Biochemist: How does a nanobody grip a surface crowded with carboxylates, which are costly to take out of water, while covering the aromatic rings among them? That is the problem at this site on a death domain-containing protein from Amphimedon queenslandica.

The target sequence is: MAASKNLPTELLLSSSQLTIDQLFYVADLLERCGFPQTRWYELGLTVGLHKDTLDAIKRDNDTTDDCLTEFLSKWLSRADSVDSKGGATFNSLSDALKSMNENAVVEKLDSIPVVQDSVQDW

The starting nanobody is: QVQLQESGGGLVQPGSSLRLSCAASGFSMKYYGMHWVRQAPGKGPEWVSSISGKGDTTNYATSVKGRFSISRDNPSKTLYLQMNSLRPEDSAVYYCARDYNYDADEGIEGLDYRGQGTQVTVSS

In silico complex, binder last:
Amino acid sequence: MAASKNLPTELLLSSSQLTIDQLFYVADLLERCGFPQTRWYELGLTVGLHKDTLDAIKRDNDTTDDCLTEFLSKWLSRADSVDSKGGATFNSLSDALKSMNENAVVEKLDSIPVVQDSVQDW
Amino acid sequence: QVQLQESGGGLVQPGSSLRLSCAASGFSMKYYGMHWVRQAPGKGPEWVSSISGKGDTTNYATSVKGRFSISRDNPSKTLYLQMNSLRPEDSAVYYCARDYNYDADEGIEGLDYRGQGTQVTVSS
Repeated sequence: MAASKNLPTELLLSSSQLTIDQLFYVADLLERCGFPQTRWYELGLTVGLHKDTLDAIKRDNDTTDDCLTEFLSKWLSRADSVDSKGGATFNSLSDALKSMNENAVVEKLDSIPVVQDSVQDW
Repeated sequence: QVQLQESGGGLVQPGSSLRLSCAASGFSMKYYGMHWVRQAPGKGPEWVSSISGKGDTTNYATSVKGRFSISRDNPSKTLYLQMNSLRPEDSAVYYCARDYNYDADEGIEGLDYRGQGTQVTVSS
């Protein structure tokens, strides 16, 4: 079986566009920084997703965890007005969180070092 | 800080069963694929099994398919490998490893963290 995996070879810069391949990394990061997942709907609005999009996510998913994942999918796909809010970047995520008064989350998010490539040596 | 700690290895007779455990900390397991990789003395690493972040997809090496079963319990941050019908050629150090990706495709390329391993010895 050919092993064609996306390695995390590039450091995440605060202004670089994030992609769908990084969805679960961003979800893990928000959780580690203490983002209250119940505020996913408000975060979605703040980063430029439309009410209709977020309402569909809420209707179609049973758990807050699944709603958060689906919101991140739409955000990383730059749906709705995401580009008018700066696109899918750590900078725009940080700005949105600041506007929501999640300053402790922002502090932790801004303090996370750029991740170096760490392909496991066997 | 990401940490993985394997346990459950031991010395057993052929045909026996063992269950390996891997305790994870420093990350939310449900977002990452997880793998078991084994390495026998004087040999290169051999990929054994993988499981996607929420457990919806599992894969096995041909040499263990039908005998080994991978599972995970994300709330307790634990990965498992149930090993049945053990053979002398299954003897190795077994490592738990994290995949950067949720989908946990076959193979050892792209695994970013591993534990210290647990020894399994199947003695004829």

Structural biologist: Every structure and outcome here is a model's prediction, and none is an experimental measurement. Numbering is sequential along each chain, with no antibody scheme. In the starting design, CDR1 and CDR2 meet the target's acidic helices, while framework and CDR3 residues surround its terminal Trp122. We compare each candidate with the reference, the best design so far.

Biochemist: What comes of changing binder Gly26 to Asp, Phe27 to Lys, Ser28 to His and Tyr102 to Trp?

Structural biologist: That is predicted to bind far worse. In the reference, CDR1's Ser28 hydrogen-bonds to target Asp28 and Glu31, and CDR3's Tyr102 rests against target Phe24. The candidate has no reliable pose, so repulsion between its new aspartate and the acidic helix is only a possibility.

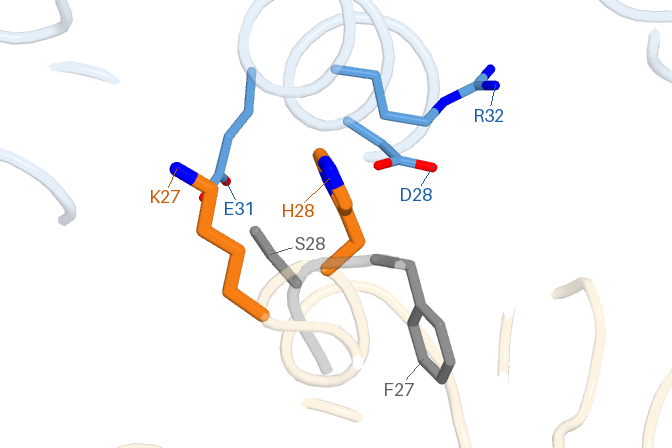
Binder Ser28 to His and Phe27 to Lys, with old side chains gray, new ones orange, and target Asp28, Glu31 and Arg32 blue. Here and below, any dashes link polar atoms that lie close in one sampled model; the description keeps to bonds found in a majority of the models.

Biochemist: And Phe27 to Asn, Lys54 to Tyr, Asn101 to Gln and Glu109 to Gln?

Structural biologist: Much weaker binding is predicted. CDR2's Lys54 forms salt bridges with target Asp65 and Asp66, whereas the other three only graze the target. Losing that charge plausibly hurts, but the new arrangement is too uncertain to confirm it.

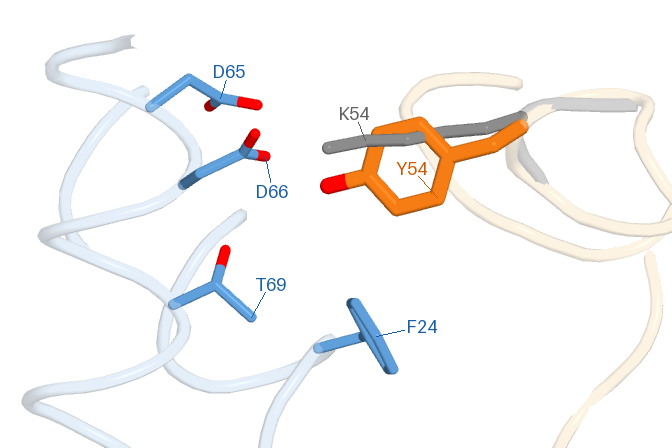
Binder Lys54 to Tyr near target Asp65 and Asp66, with the candidate laid onto the reference pose.

Biochemist: What about Tyr100 to Gln with Asp105 to Tyr, both in CDR3?

Structural biologist: The pair is predicted to be tolerated, leaving the reference unchanged. Both original residues touch the target only lightly. In a shifted pose, Gln100 brushes target Gln116 and Tyr105 finds no lasting partner, so little seems at stake.

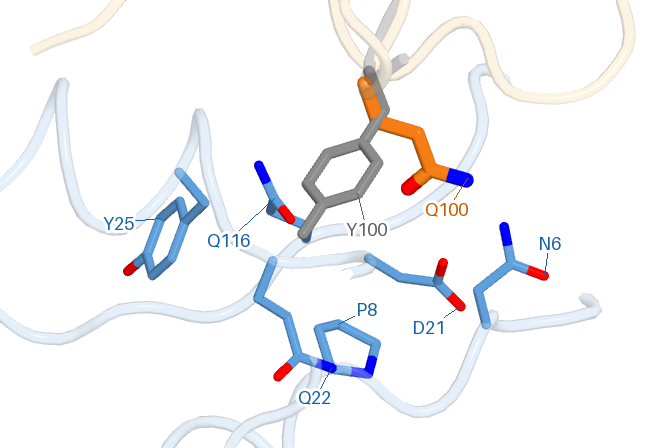
Binder Tyr100 to Gln, with target Asp21, Gln22, Tyr25 and Gln116.

Biochemist: Suppose we change Tyr31 to Arg and Asp105 to Glu.

Structural biologist: That is predicted to be very damaging. CDR1's Tyr31 lies against target Phe24, Ala27 and Asp28 and hydrogen-bonds to Glu31. Arginine complements the local charge but may be a poor replacement for the ring, although no dependable pose shows this.

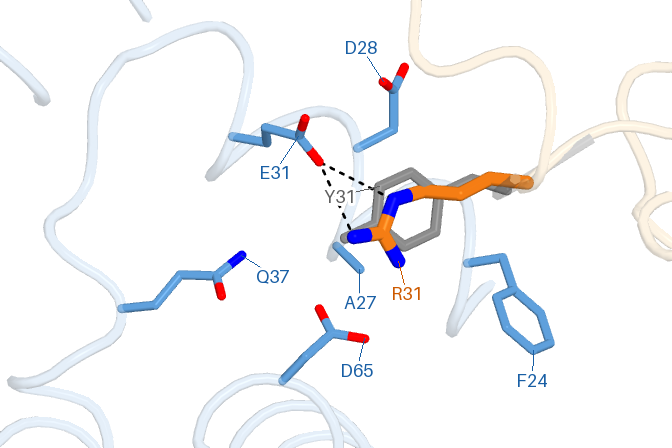
Binder Tyr31 to Arg beside target Phe24, Ala27, Asp28 and Glu31.

Biochemist: How do Ser28 to Asp, Tyr100 to Ala, Asp112 to Glu and Tyr113 to Leu fare?

Structural biologist: This candidate is predicted to bind worse, and its placement is uncertain. It puts a carboxylate where serine hydrogen-bonds to target Asp28 and Glu31. Repulsion is a reasonable inference, but the three peripheral CDR3 substitutions may contribute.

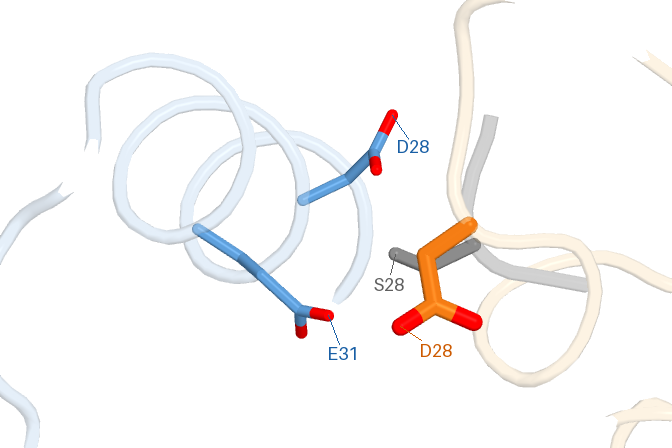
Binder Ser28 to Asp, with target Asp28 and Glu31.

Biochemist: What of Phe27 to Tyr, Tyr31 to His, Tyr32 to Arg and Tyr100 to Ile?

Structural biologist: Binding is predicted to be far weaker. Binder Tyr31 and Tyr32 both lean on target Asp28, and Tyr32 also hydrogen-bonds to it. Replacing both may dismantle CDR1's seat on the helix, though the new contacts cannot be assigned.

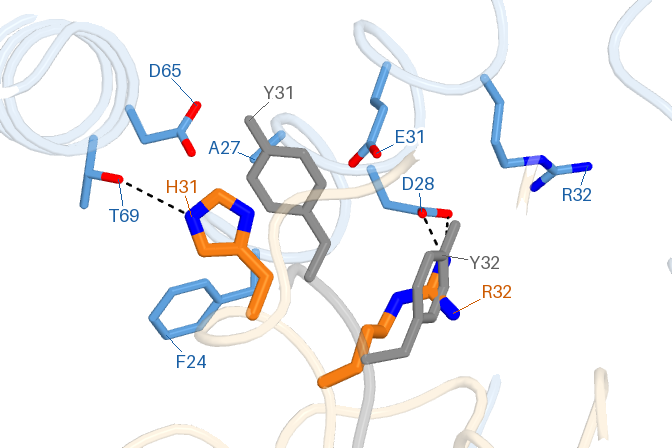
Binder Tyr31 to His and Tyr32 to Arg near target Phe24, Asp28 and Glu31.

Biochemist: And Asp105 to Ser with Glu109 to Asp?

Structural biologist: Predicted binding is about the same, so the reference stays. Both original CDR3 residues just reach target Lys5. Asp109 still does and Ser105 has no steady contact, which suggests that these positions contribute little here.

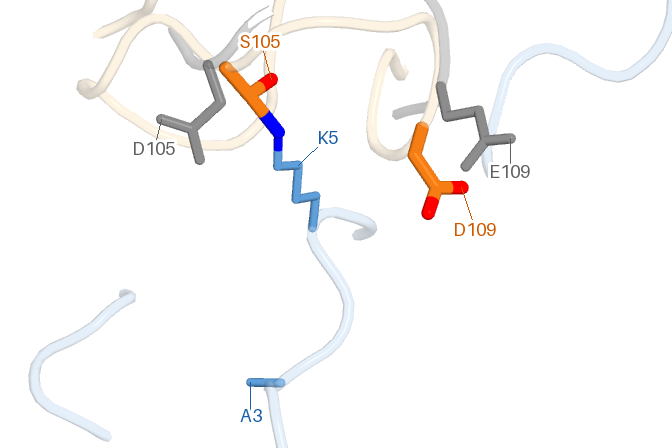
Binder Glu109 to Asp and Asp105 to Ser, with target Ala3 and Lys5.

Biochemist: In CDR1, what about Lys30 to His and Tyr32 to Asn?

Structural biologist: Together they are predicted to be damaging. Lys30 forms salt bridges with target Glu31 and Asp65, which a mostly neutral histidine would struggle to keep. Asparagine also offers target Asp28 less surface than Tyr32 does. Either could matter, and no trustworthy pose separates them.

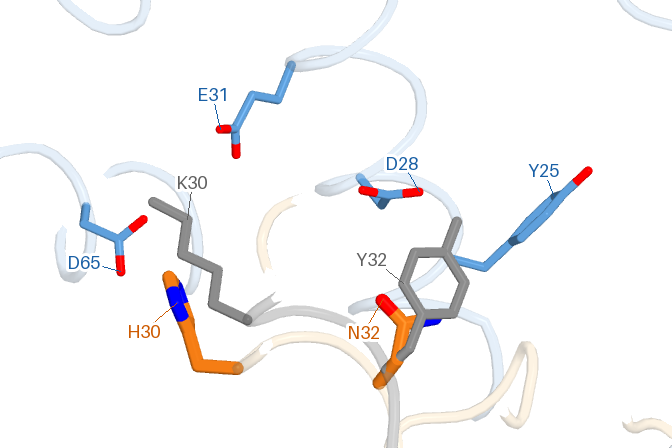
Binder Lys30 to His and Tyr32 to Asn near target Asp28, Glu31 and Asp65.

Biochemist: What happens with Tyr102 to Phe and Glu109 to Tyr?

Structural biologist: They are predicted to be tolerated, but are not carried forward. Although the pose shifts, Phe102 still meets target Phe24 and Tyr109 still skims target Lys5. The hydroxyl at binder position 102 appears dispensable.

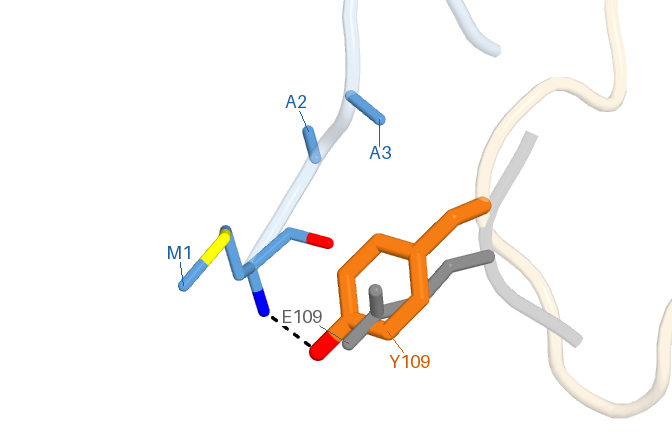
Binder Glu109 to Tyr, with target Met1, Ala2 and Ala3.

Biochemist: How about Ser28 to His with Glu106 to Leu?

Structural biologist: This candidate is predicted to bind better and becomes the reference. His28 retains hydrogen bonding to target Asp28 and Glu31 and adds packing against Glu31 and Arg32. In CDR3, Leu106 settles against target Ser4, where glutamate has no stable partner. Added contact surface may explain the gain, but neither substitution is isolated.

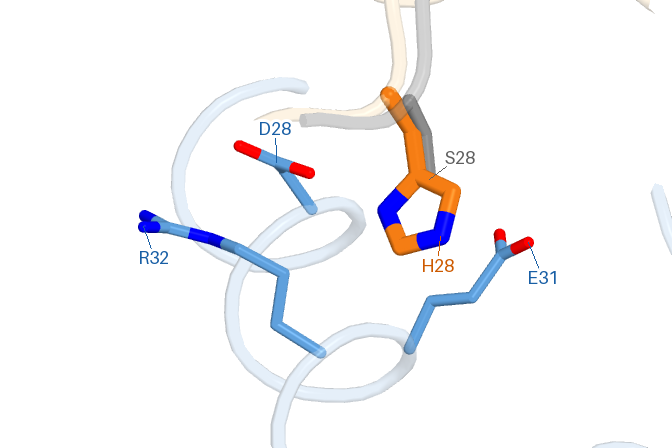
Binder Ser28 to His beside target Asp28, Glu31 and Arg32.

Biochemist: From there, what do Tyr31 to Trp and Asp103 to Tyr do?

Structural biologist: They are predicted to be severely damaging. Tyr31 fits against target Phe24, Ala27 and Asp28, while CDR3's Asp103 has no regular contact. Two larger rings might be hard to accommodate, but without a credible pose the cause stays open.

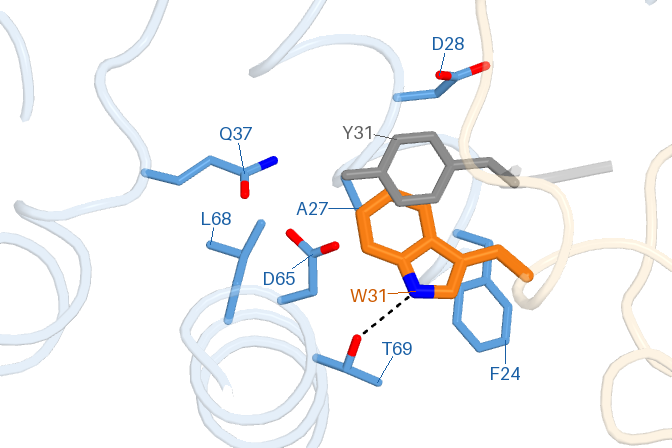
Binder Tyr31 to Trp, with target Phe24, Ala27, Asp28, Asp65 and Leu68.

Biochemist: And Tyr31 to Trp with Asp112 to Asn?

Structural biologist: That is predicted to bind more weakly. Trp31 keeps tyrosine's contacts and extends to target Asp65 and Leu68, while Asn112 remains peripheral. However, the pose shifts, costing binder His28 a hydrogen bond to target Asp28, binder Gln39 its contact with target Trp122, and binder Tyr100 its contact with target Tyr25. Those losses may outweigh the extra reach.

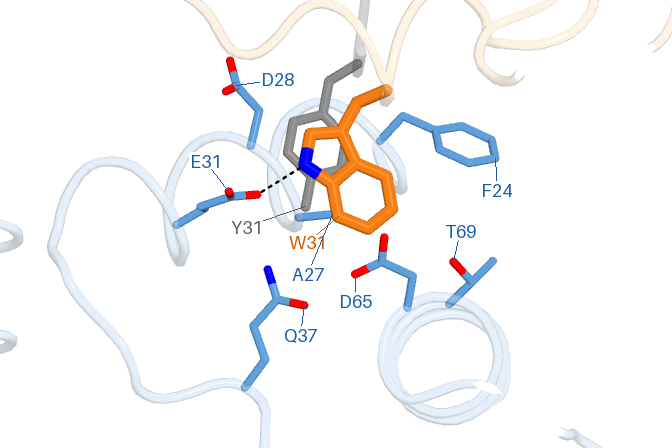
Binder Tyr31 to Trp near target Phe24, Asp28, Glu31 and Asp65.

Biochemist: What about Tyr31 to His with Leu111 to Gln?

Structural biologist: Far worse binding is predicted. In a shifted pose, His31 touches target Phe24 and hydrogen-bonds to Asp28, but loses Ala27 and Glu31. CDR3's Leu111 pairs backbones with target Val119 and packs against Trp122, whereas glutamine loses that pairing and scarcely reaches the ring. The hold on both helix and tail seems to loosen.

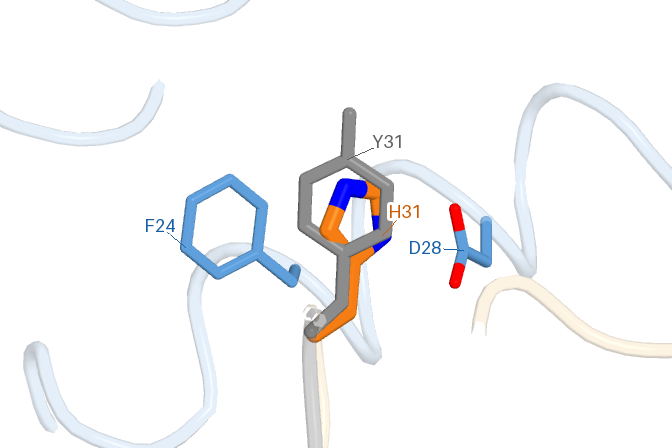
Binder Tyr31 to His near target Phe24 and Asp28, with the reference laid onto the new pose.

Biochemist: Consider Phe27 to Tyr, Tyr31 to Phe, Tyr102 to Ile and Ala104 to Phe.

Structural biologist: The combination is predicted to bind much more weakly, with no well-defined pose. Phenylalanine lacks the hydroxyl that Tyr31 can offer target Glu31, and isoleucine changes the shape presented to target Phe24. With four substitutions, I cannot single one out.

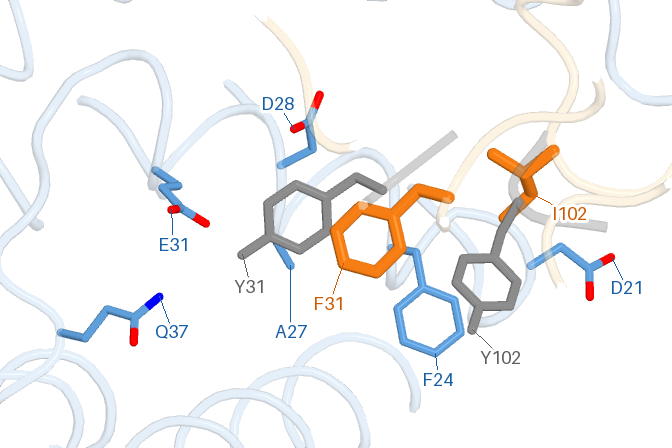
Binder Tyr31 to Phe and Tyr102 to Ile, with target Phe24, Asp28 and Glu31.

Biochemist: Within CDR3, what of Ala97 to Met, Tyr100 to Asn, Asn101 to Leu and Asp105 to Trp?

Structural biologist: These are predicted to be highly damaging. In the reference, Ala97 sits at the edge of target Trp122 and Tyr100 lies against target Tyr25. Methionine could crowd the first site and asparagine could uncover the second, but the modelled placement is too doubtful to tell.

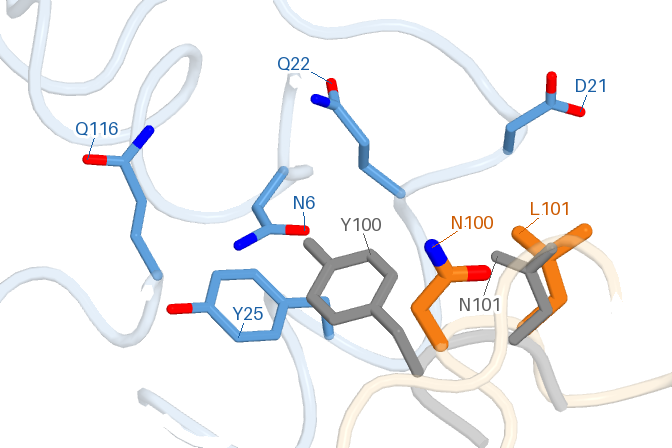
Binder Tyr100 to Asn and Asn101 to Leu near target Asn6, Asp21 and Tyr25.

Biochemist: And His28 to Ser, Tyr102 to Gly, Asp105 to Glu and Leu106 to Asn?

Structural biologist: That candidate is predicted to bind worse. Ser28 keeps the hydrogen bonds but gives up packing against target Glu31 and Arg32. Gly102 hardly reaches target Phe24, and Asn106 lets go of target Ser4. This suggests that packing matters even when hydrogen bonds survive.

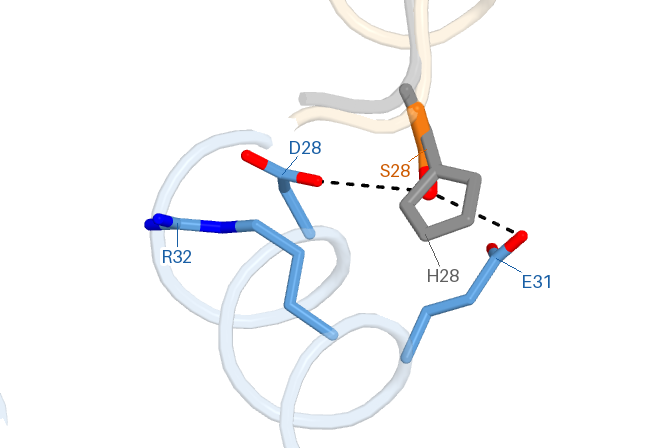
Binder His28 to Ser, with target Asp28, Glu31 and Arg32.

Biochemist: What happens with His28 to Ile, Tyr31 to Trp, Asp103 to Tyr and Asp112 to Asn?

Structural biologist: The set is predicted to be advantageous, and all four enter the reference. In a shifted pose, Ile28 gives up histidine's side-chain hydrogen bonds but keeps the backbone bond to target Asp28 and lies against Asp28, Glu31 and Arg32. Even charged residues offer methylene groups for packing. Trp31 adds target Asp65 and Leu68 to tyrosine's contacts, Tyr103 gains target Phe24, and Asn112 touches only lightly.

The substitutions at 31, 103 and 112 all appear in earlier, weaker candidates, so their value seems to depend on context. Ile28 may help them fit, but no candidate isolates it.

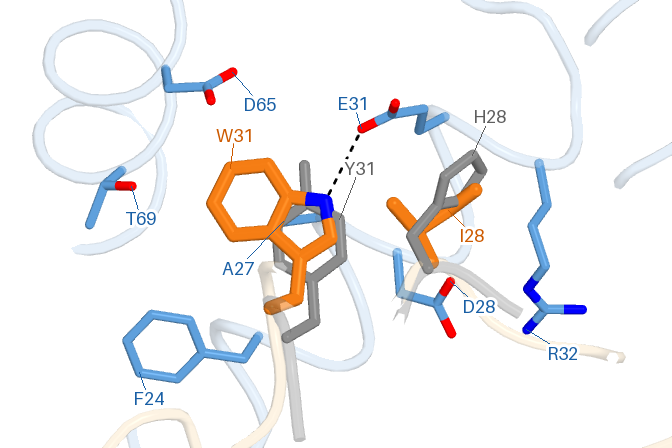
Binder Tyr31 to Trp and His28 to Ile beside target Phe24, Asp28, Glu31, Arg32 and Asp65.

Biochemist: How about Tyr102 to Ser with Ile108 to Met?

Structural biologist: This is predicted to bind more tightly and becomes the reference. Ser102 still contacts target Phe24, perhaps sufficing because binder Tyr103 now supplies a ring. Met108 keeps isoleucine's packing against target Trp122 but loses its backbone hydrogen bond. Elsewhere, binder Ala97 closes against that tryptophan, binder Arg98 gains a salt bridge to target Asp117, and binder Lys54 switches from target Asp65 to Asp66. The benefit may therefore be indirect.

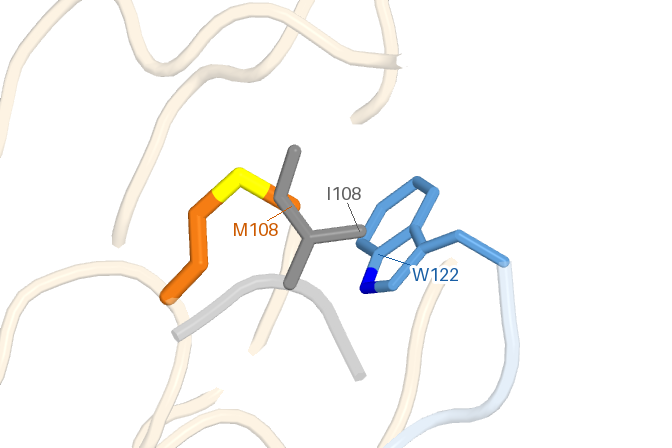
Binder Ile108 to Met beside target Trp122.

Biochemist: Which design comes out best overall?

Structural biologist: That latest reference, which is predicted to bind far better than the start and has a confidently modelled interface. It carries Ile28, Trp31, Ser102, Tyr103, Leu106, Met108 and Asn112.

Its sequence is: QVQLQESGGGLVQPGSSLRLSCAASGFIMKWYGMHWVRQAPGKGPEWVSSISGKGDTTNYATSVKGRFSISRDNPSKTLYLQMNSLRPEDSAVYYCARDYNSYADLGMEGLNYRGQGTQVTVSS

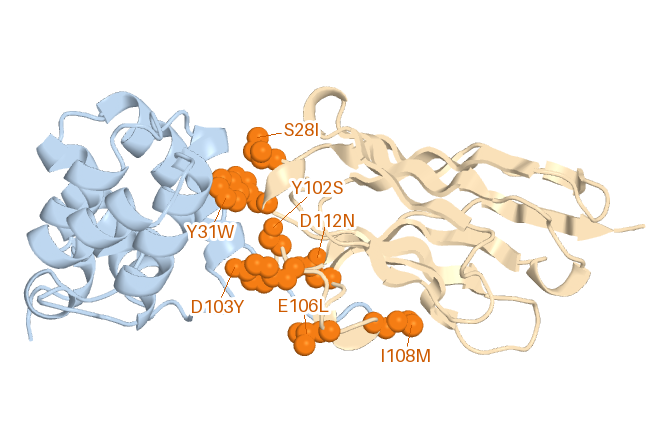
The whole final complex, with the target pale blue, the binder pale orange and side chains that differ from the start as orange spheres.

Biochemist: So what does this target want from a binder?

Structural biologist: On the helices, the predictions favor close packing backed by complementary charge. Binder position 28 does best with a side chain that covers target Glu31 and Arg32 while its backbone bond to target Asp28 persists. Position 31 suits a large aromatic hydrogen-bond donor: tyrosine, or tryptophan in the company of Ile28, Tyr103 and Asn112. Binder Tyr32 holds target Asp28, binder Lys30 and Lys54 pair with nearby carboxylates, and CDR3 residues 101 to 103 cover target Phe24.

At the target's tail, they favor a largely hydrophobic enclosure for Trp122, built from binder Val37, Pro45, Tyr95, Ala97, Met108, Leu111 and Arg114. Binder Leu111 also pairs backbones with target Gln120, while binder Arg98, Asn112 and Tyr113 give target Asp117 polar partners.

Binder positions 105 and 109 appear more forgiving. The predictions disfavor candidates that add acid to CDR1, remove either lysine, put arginine, histidine or phenylalanine at 31, or make 111 polar. Each of those substitutions comes with others, so these cautions are inferences from combinations.